# Reading a nanobody interface on a RelE/StbE toxin

The target is a RelE/StbE family addiction module toxin.

Target sequence: MAYEIIWQPRATNAAVRFLQEDPQGLAAVYEAVDALGEDPRPRGSFAFGSTDIRRLHVGDYRVLYVIEEAVIRIIVTSLGRVPG

Starting nanobody, numbered sequentially along the chain: QVQLVESGGGMVQPGGSLRLSCAASGFTFSNKRMSWVRRAPGKGPEWVSDIYGRSGNTWYADSVKGRFTISRDNAKNTLYLQMNSLKPEDTALYYCARFILEGKILTLHWGQGTQVTVSS

This is the structural model for those sequences.
């Protein structure tokens, strides 16, 4: 069963803002985050403090997320954009 | 085709309450993340609240936490936002929304919106 992807408020607010500026870049983010449901630790993901706290790199974007394995859930905690 | 039709807005005094509704059609409503987003005059969109289809989890912006409640009735394909203790800063056009990926473009699909005005 695939992990359910839940976006926390800070990440959702960032997505709404970035969508206005960069709809194609954010489409890539959504595609990559959705793929976490089938593969929570892909090659573009790095441990960030622990094995369950991860940072996903998508172009200029960085997605911080937490894997809740027991309830088969992924929590997207923040979404940031680095300068190019 | 996806359609979202918001209703229930109006003019209300500070401290008042309103209940917004969103009639959804053209997609499988029951398992989709649904959002309320608002746009105040002269400002960009502000996310307000989410409800998730599978888990039923709800999330709120800090500015509305404790005052607003999102809910859904899957039998009626309807999303709701109960707004209590309304403040002038809640004045905005309120949209029922979902994120849709089409090809390489992500869009926030929303209806026409329903106006909420909070003033003395």
């Amino acid at each position: 069963m695939a992990y359910e992807i839940i976006w926390q408020p800070r990440a959702t607010n960032a997505a709404v803002r970035f969508l206005q500026e960069d709809p194609q870049g954010l489409a890539a983010v959504y595609e990559a985050v959705d793929a976490l449901g089938e593969d929570p630790r892909p090659r573009g993901s790095f441990a960030f403090g622990s094995t369950d706290i991860r940072r996903l790199h998508v172009g200029d974007y960085r997605v911080l997320y937490v894997i809740e394995e027991a309830v088969i859930r992924i929590i997207v905690t923040s979404l940031g954009r680095v300068p190019g | 085709q996806v359609q979202l039709v918001e209703s229930g807005g109006g003019m209300v005094q500070p401290g008042g309450s309103l209940r917004l509704s969103c009639a959804a059609s053209g997609f499988t409503f029951s398992n989709k993340r649904m959002s309320w987003v608002r746009r105040a005059p002269g400002k960009g969109p502000e996310w307000v609240s989410d409800i998730y289809g599978r888990s039923g989890n709800t999330w709120y912006a800090d500015s509305v936490k404790g005052r607003f409640t999102i809910s859904r009735d899957n039998a009626k394909n309807t999303l709701y936002l109960q707004m209590n203790s309304l403040k002038p800063e809640d004045t905005a056009l309120y949209y029922c929304a979902r994120f849709i990926l089409e090809g390489k473009i992500l869009t926030l699909h929303w209806g026409q919106g329903t106006q909420v005005t909070v003033s003395s």

Nothing here has been measured: the structures and all effects on binding are a model's predictions.

## CDR1, CDR2 and the toxin's N-terminal strand

The first design makes T28N in the nanobody's CDR1, where Thr28 has no consistent contact with the toxin. Computed binding is essentially unchanged. Asn28 also stays clear of the target, so the swap probably has nothing to act on, and the starting design stands.

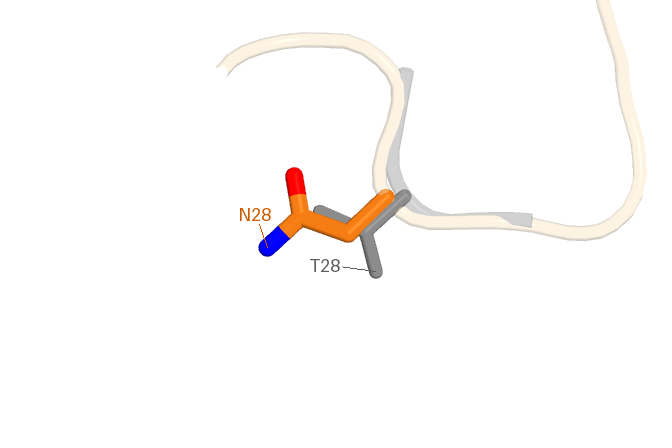
T28N, with the old side chain gray and the new one orange; target residues, blue in close-ups, are too distant to be drawn here. Each close-up shows one of several predicted models, with close polar atoms joined by dashes; the text goes by what most predictions agree on, which may be fewer bonds.

Y52L changes a CDR2 tyrosine that lies against the toxin's Ile6 and hydrogen-bonds to the backbone of its Trp7. Predicted affinity is lower, and Tyr52 stays. The leucine variant cannot be placed reliably, so we can only infer that the strand favors tyrosine's combination of ring and hydroxyl.

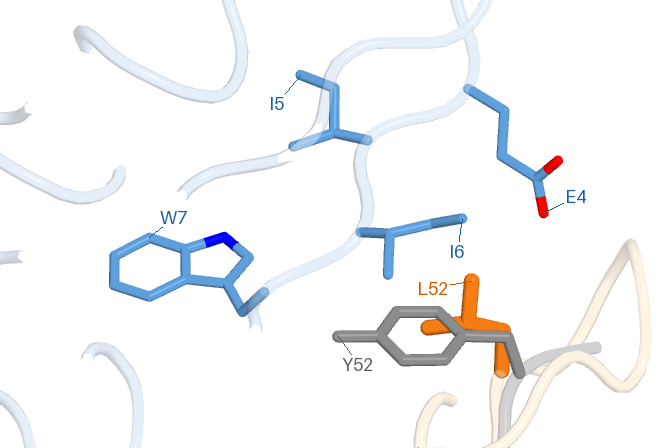
Y52L beside the toxin's Glu4, Ile5, Ile6 and Trp7.

R54M replaces a CDR2 arginine that rests on the toxin's Glu4 and hydrogen-bonds to the backbone of its Ala2. Computed binding holds about level. Met54 keeps the packing without the bond to Ala2, which seems dispensable in this version of the loop. The edit is not carried forward.

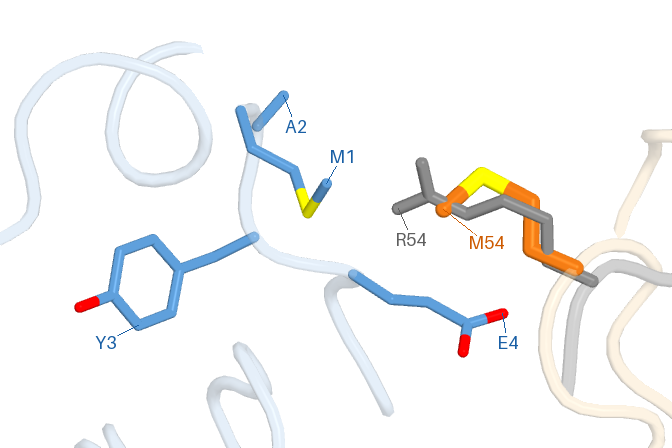
R54M with the toxin's Met1 through Glu4.

Next door, G53P replaces a glycine that makes no lasting target contact. Computed binding goes up sharply, and this becomes the best design so far. Pro53 only grazes the toxin's Glu4, too little to explain the gain. Glycine allows many backbone conformations and proline few, so the edit may hold CDR2 in a shape that suits the strand.

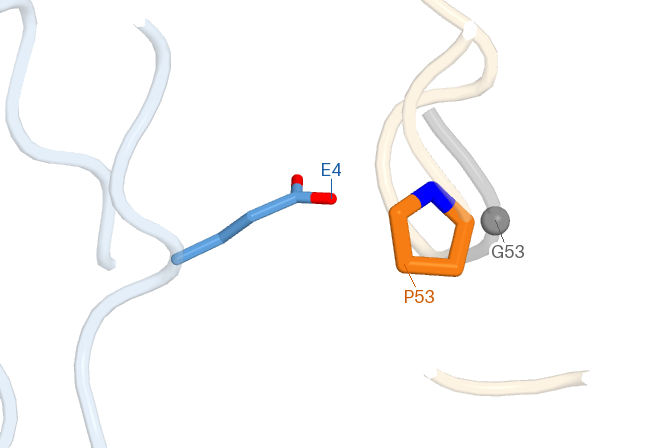
G53P near the toxin's Glu4.

## CDR3, CDR1 and the toxin's helices

With Pro53 in place, L108V shortens a CDR3 leucine that just brushes Leu19 on a toxin helix. Predicted affinity is much lower, so Leu108 is retained. Val108 brushes the same residue, and the contacts do not explain the drop. Perhaps leucine's length helps support CDR3 from within the nanobody.

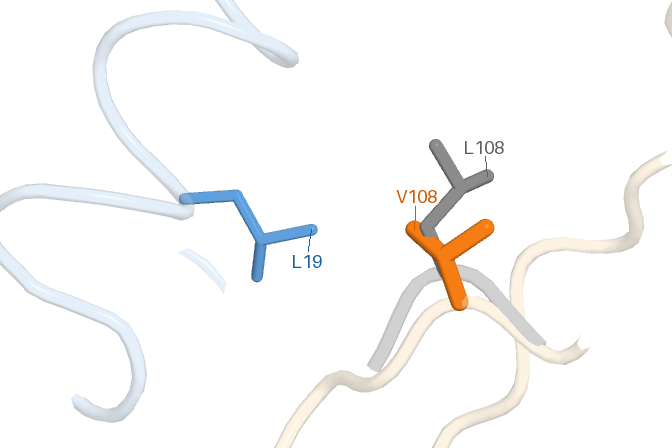
L108V near the toxin's Leu19.

R33Q alters the CDR1 arginine that lies against the toxin's Trp7 and hydrogen-bonds to its Thr12, spanning strand and helix. Computed binding goes down steeply, and the edit is dropped. No trustworthy arrangement of the complex emerges. Glutamine, shorter and uncharged, plausibly cannot bridge these parts of the toxin as arginine does.

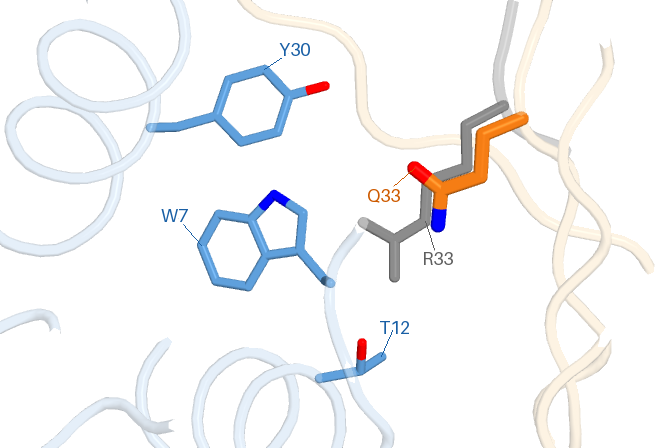
R33Q with the toxin's Trp7, Thr12 and Tyr30.

## CDR2 along the toxin's strands

R54H comes next. In the best design so far, Arg54 leans on the toxin's Glu4, bonds to it through its own backbone, and hydrogen-bonds to the backbone of the toxin's Ala2. Predicted affinity is lower with histidine, so arginine stays. His54 preserves the Glu4 contacts but loses Ala2, probably for lack of reach.

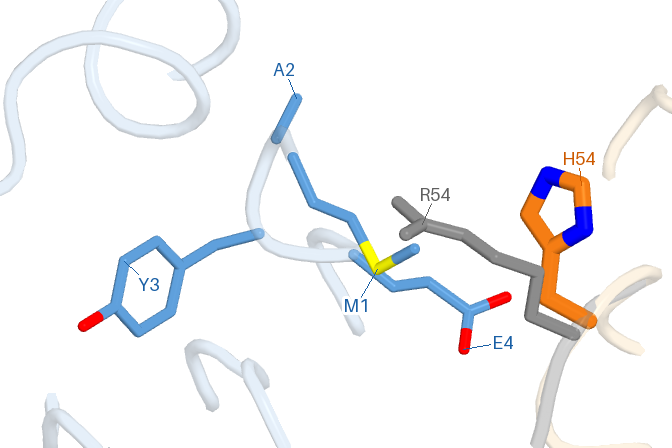
R54H beside the toxin's Met1, Ala2, Tyr3 and Glu4.

R54M is now tried in the Pro53 background, replacing the same arginine at the toxin's Ala2 and Glu4. Computed binding goes down, and the edit is set aside. Met54, like histidine, holds Glu4 and gives up Ala2. The same edit is neutral alongside Gly53, which suggests that the Ala2 bond matters more once proline shapes the loop.

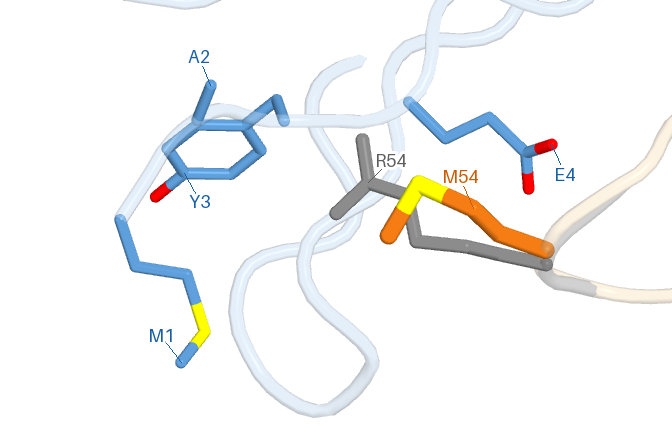
R54M and the toxin's Met1 through Glu4.

S55W puts tryptophan in place of a CDR2 serine that hydrogen-bonds to the toxin's Glu4 through both backbone and side chain. The design has lower predicted affinity and is not kept. Trp55 loses those bonds and only skims the toxin's Glu4 and Val71, although the nanobody's Arg54 gains contact with the toxin's Met1. A small hydroxyl apparently serves the glutamate better than a bulky ring.

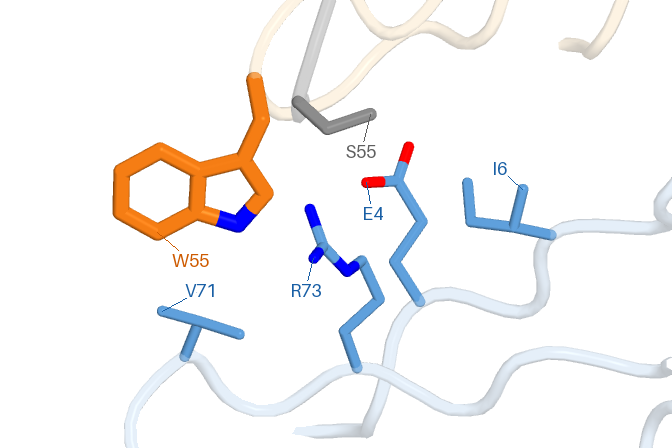
S55W among the toxin's Glu4, Ile6, Val71 and Arg73.

P53K exchanges the proline, in glancing contact with the toxin's Glu4, for lysine. Computed binding goes down, so Pro53 remains. Lys53 gains a backbone hydrogen bond to Glu4 but forms no salt bridge with it. That bond seems to be worth less than proline's restraint on the loop.

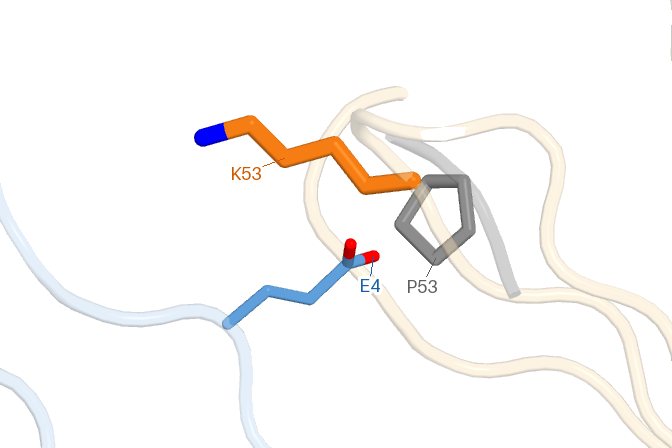
P53K next to the toxin's Glu4.

Further along CDR2, N57E replaces an asparagine that sits against the toxin's Ile6. Predicted affinity is higher, and Glu57 joins Pro53 in the best design so far. The glutamate keeps the Ile6 contact and adds a salt bridge to Arg73 on another toxin strand. The likely benefit is a complementary charge gained without sacrificing packing.

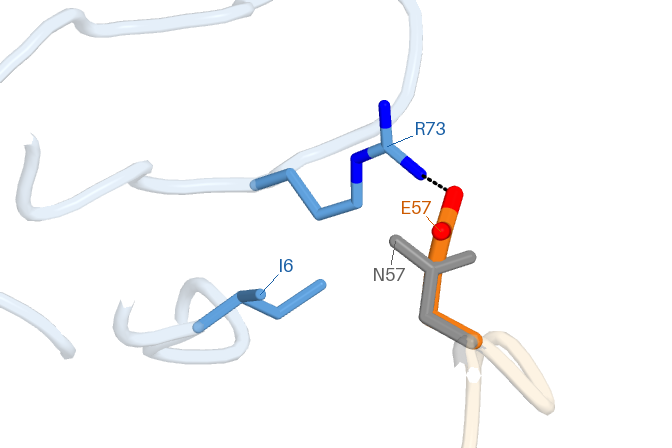
N57E with the toxin's Ile6 and Arg73.

## Around the toxin's Tyr30

R33Q is repeated with Glu57 present. Here Arg33 lies on the toxin's Trp7 and hydrogen-bonds to its Thr12 and Tyr30. Predicted affinity is far lower, and Arg33 stays. Gln33 still touches Trp7 and bonds to its backbone, but lets go of the helical residues.

The effects spread. The nanobody's Pro45, Trp47 and Phe99 gain contacts with the toxin's Val16, Asn13 and Ala15, respectively, while its Arg54 and Ser55 lose their respective hydrogen bonds to the toxin's Ala2 and Glu4. This looks like a shift of the whole binder, as though Arg33 helps set its position.

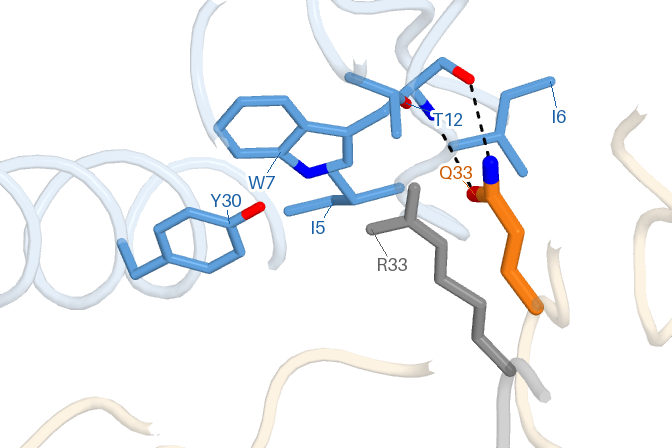
R33Q with the toxin's Ile5, Ile6, Trp7, Thr12 and Tyr30.

L106Y changes the CDR3 leucine nestled among the toxin's helical residues Leu19, Leu26, Ala27 and Tyr30. Computed binding goes down by a wide margin, and the edit is discarded. Tyr106 touches the same residues, but its neighbors rearrange: the nanobody's Phe99 leaves Tyr30 and picks up the toxin's Val16, and its Ile105 meets the toxin's Gln24. The hydrophobic patch probably cannot take a larger, more polar ring without disturbing CDR3.

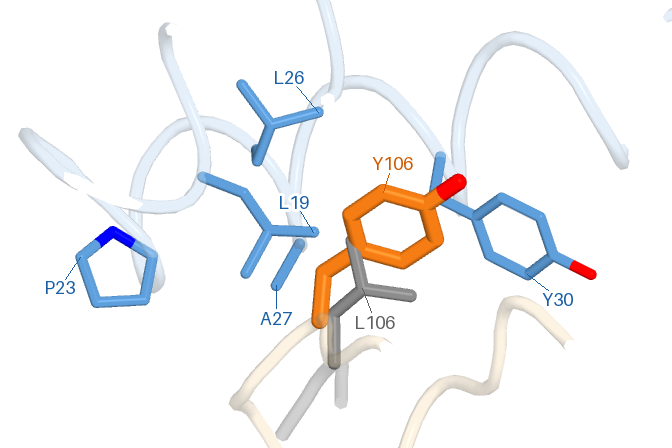
L106Y amid the toxin's Leu19, Pro23, Leu26, Ala27 and Tyr30.

## CDR2 from the toxin's Ile6 to Pro9

Y52H substitutes histidine for the tyrosine that covers the toxin's Ile6 and bonds to the backbone of its Trp7. Predicted affinity is much lower, leaving Tyr52 in place. The modelled complex is too uncertain to read contacts from. Taken with the leucine result, this suggests that neither a hydrophobic side chain nor a smaller polar ring supplies tyrosine's packing and reach.

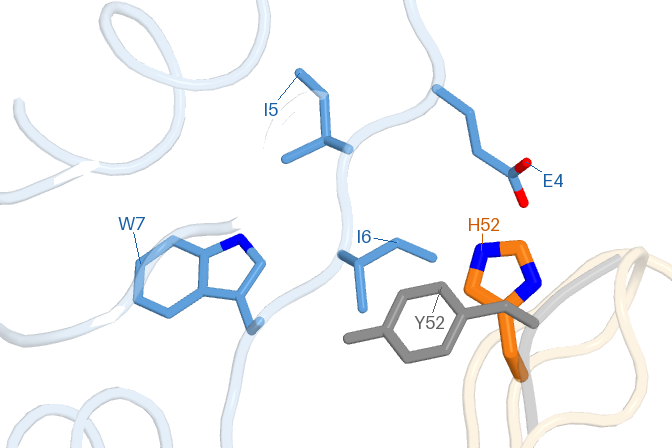
Y52H along the toxin's Glu4 through Trp7.

W59M replaces a CDR2 tryptophan spread across the toxin's Ile6, Gln8 and Pro9. Computed binding goes up, so the best design so far now carries Pro53, Glu57 and Met59. The methionine retains only the Pro9 contact, and a smaller footprint does not itself explain the gain. A slimmer, flexible side chain may let the surrounding residues settle more comfortably.

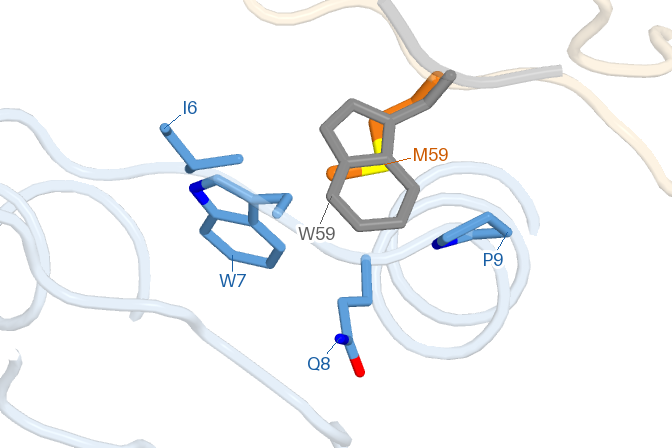
W59M beside the toxin's Ile6, Trp7, Gln8 and Pro9.

## The periphery and center of the interface

T28N is tried on this new background, where Thr28 still has no stable contact with the toxin. Predicted affinity is about the same, and the edit is not adopted. Asn28 likewise finds no partner. Elsewhere, the nanobody's Arg54 picks up a hydrogen bond to the backbone of the toxin's Ile72, with no evident benefit.

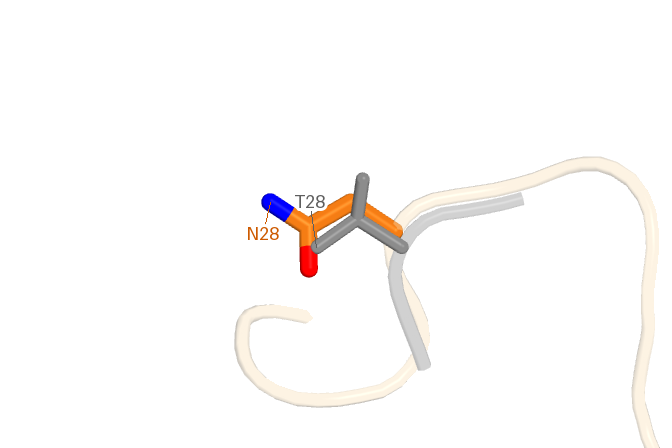
T28N, with no toxin residue near enough to be drawn.

L108A trims the CDR3 leucine that lightly touches the toxin's Leu19 to a methyl group. Computed binding goes down heavily, and Leu108 is kept. Ala108 has no persistent target contact, the nanobody's Met59 leaves the toxin's Pro9, and its Arg54 bonds to the toxin's Ile72 backbone. Since valine and alanine are both costly, a structural role for the full leucine side chain is a reasonable inference.

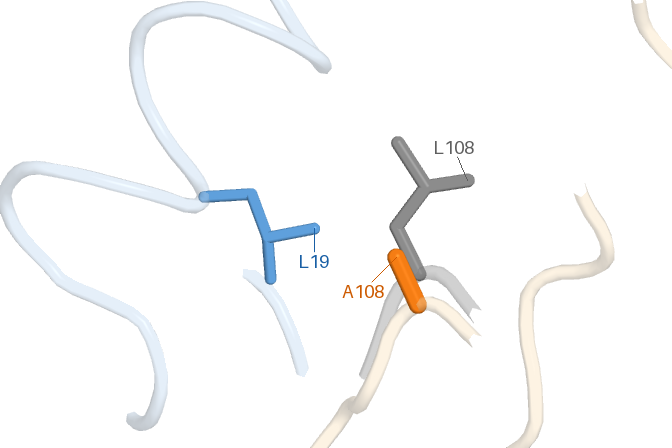
L108A near the toxin's Leu19.

R33Y puts an aromatic ring where arginine lies against the toxin's Trp7 and bonds to its Thr12. The result is far lower predicted affinity, so Arg33 is retained. Tyr33 loses those interactions and merely grazes the toxin's Tyr30, while the nanobody's Met59 parts from the toxin's Pro9. Like glutamine, tyrosine seems unable to reproduce arginine's flexible span from strand to helix.

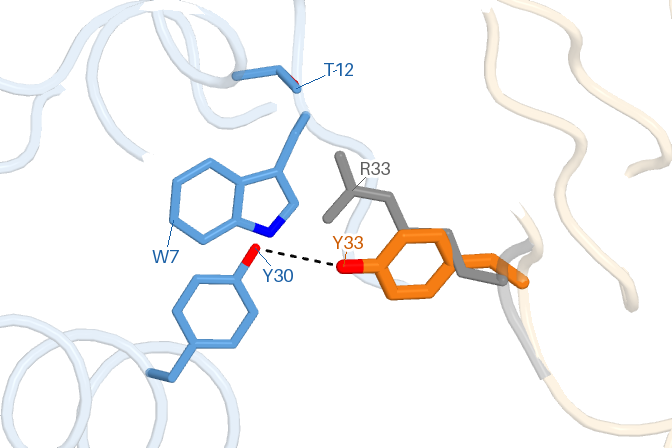
R33Y with the toxin's Trp7, Thr12 and Tyr30.

P53N gives CDR2 an asparagine in place of the proline that skims the toxin's Glu4. Computed binding goes down, and proline stays. Asn53 touches Glu4 just as lightly. The nanobody's Arg54 gains a salt bridge to Glu4 and a bond to the toxin's Ile72 backbone, while its Met59 loses the toxin's Pro9. As with lysine, added polar contacts apparently fail to compensate for a less constrained backbone.

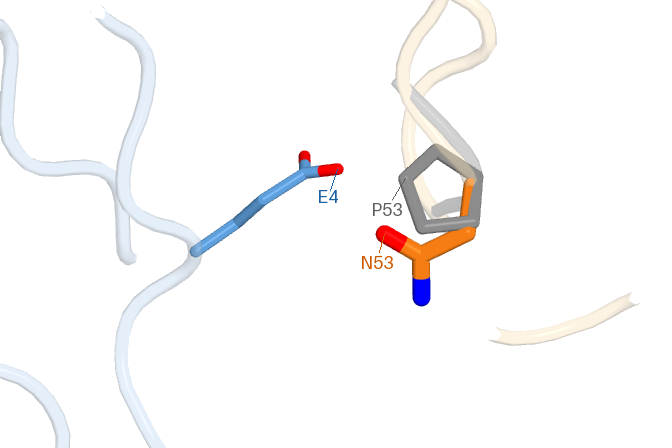
P53N next to the toxin's Glu4.

## The interface as a whole

The best design overall combines G53P, N57E and W59M, all in CDR2. Its predicted affinity is much higher than that of the starting nanobody, and its interface is modelled with confidence.

Final sequence: QVQLVESGGGMVQPGGSLRLSCAASGFTFSNKRMSWVRRAPGKGPEWVSDIYPRSGETMYADSVKGRFTISRDNAKNTLYLQMNSLKPEDTALYYCARFILEGKILTLHWGQGTQVTVSS

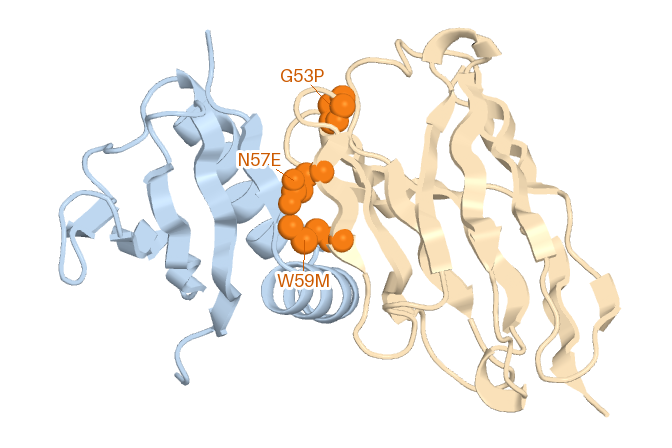
The final complex, with the toxin pale blue, the nanobody pale orange and the side chains changed by G53P, N57E and W59M as orange spheres.

Along the toxin's N-terminal segment, the predictions favor a restrained CDR2 with well-placed polar groups. That means proline at 53, probably for shape; tyrosine at 52 for the toxin's Ile6 and Trp7 backbone; a long hydrogen-bond donor, arginine, at 54 for its Ala2 backbone; and a small hydroxyl, serine, at 55 for its Glu4. An acidic side chain at 57 complements the toxin's Arg73, and methionine is preferred to tryptophan at 59, over the toxin's Pro9.

Toward the helices, they favor arginine at 33 to link the toxin's Trp7 and Thr12, and leucine at 106 to fit among its Leu19, Leu26, Ala27 and Tyr30. Leucine is also preferred at 108, despite its marginal contact. The nanobody's Phe99 and Leu101, with framework residues Pro45 and Trp47, complete the helical packing, though no edit tests them.

The changes the predictions most disfavor are replacing Arg33 with glutamine or tyrosine, enlarging Leu106 to tyrosine, shortening Leu108 and putting histidine at 52. They also argue against leucine at 52, bulk at 55, and giving up Pro53 or the arginine beside it. On this surface, they appear to reward side-chain fit and loop shape more reliably than additional contacts.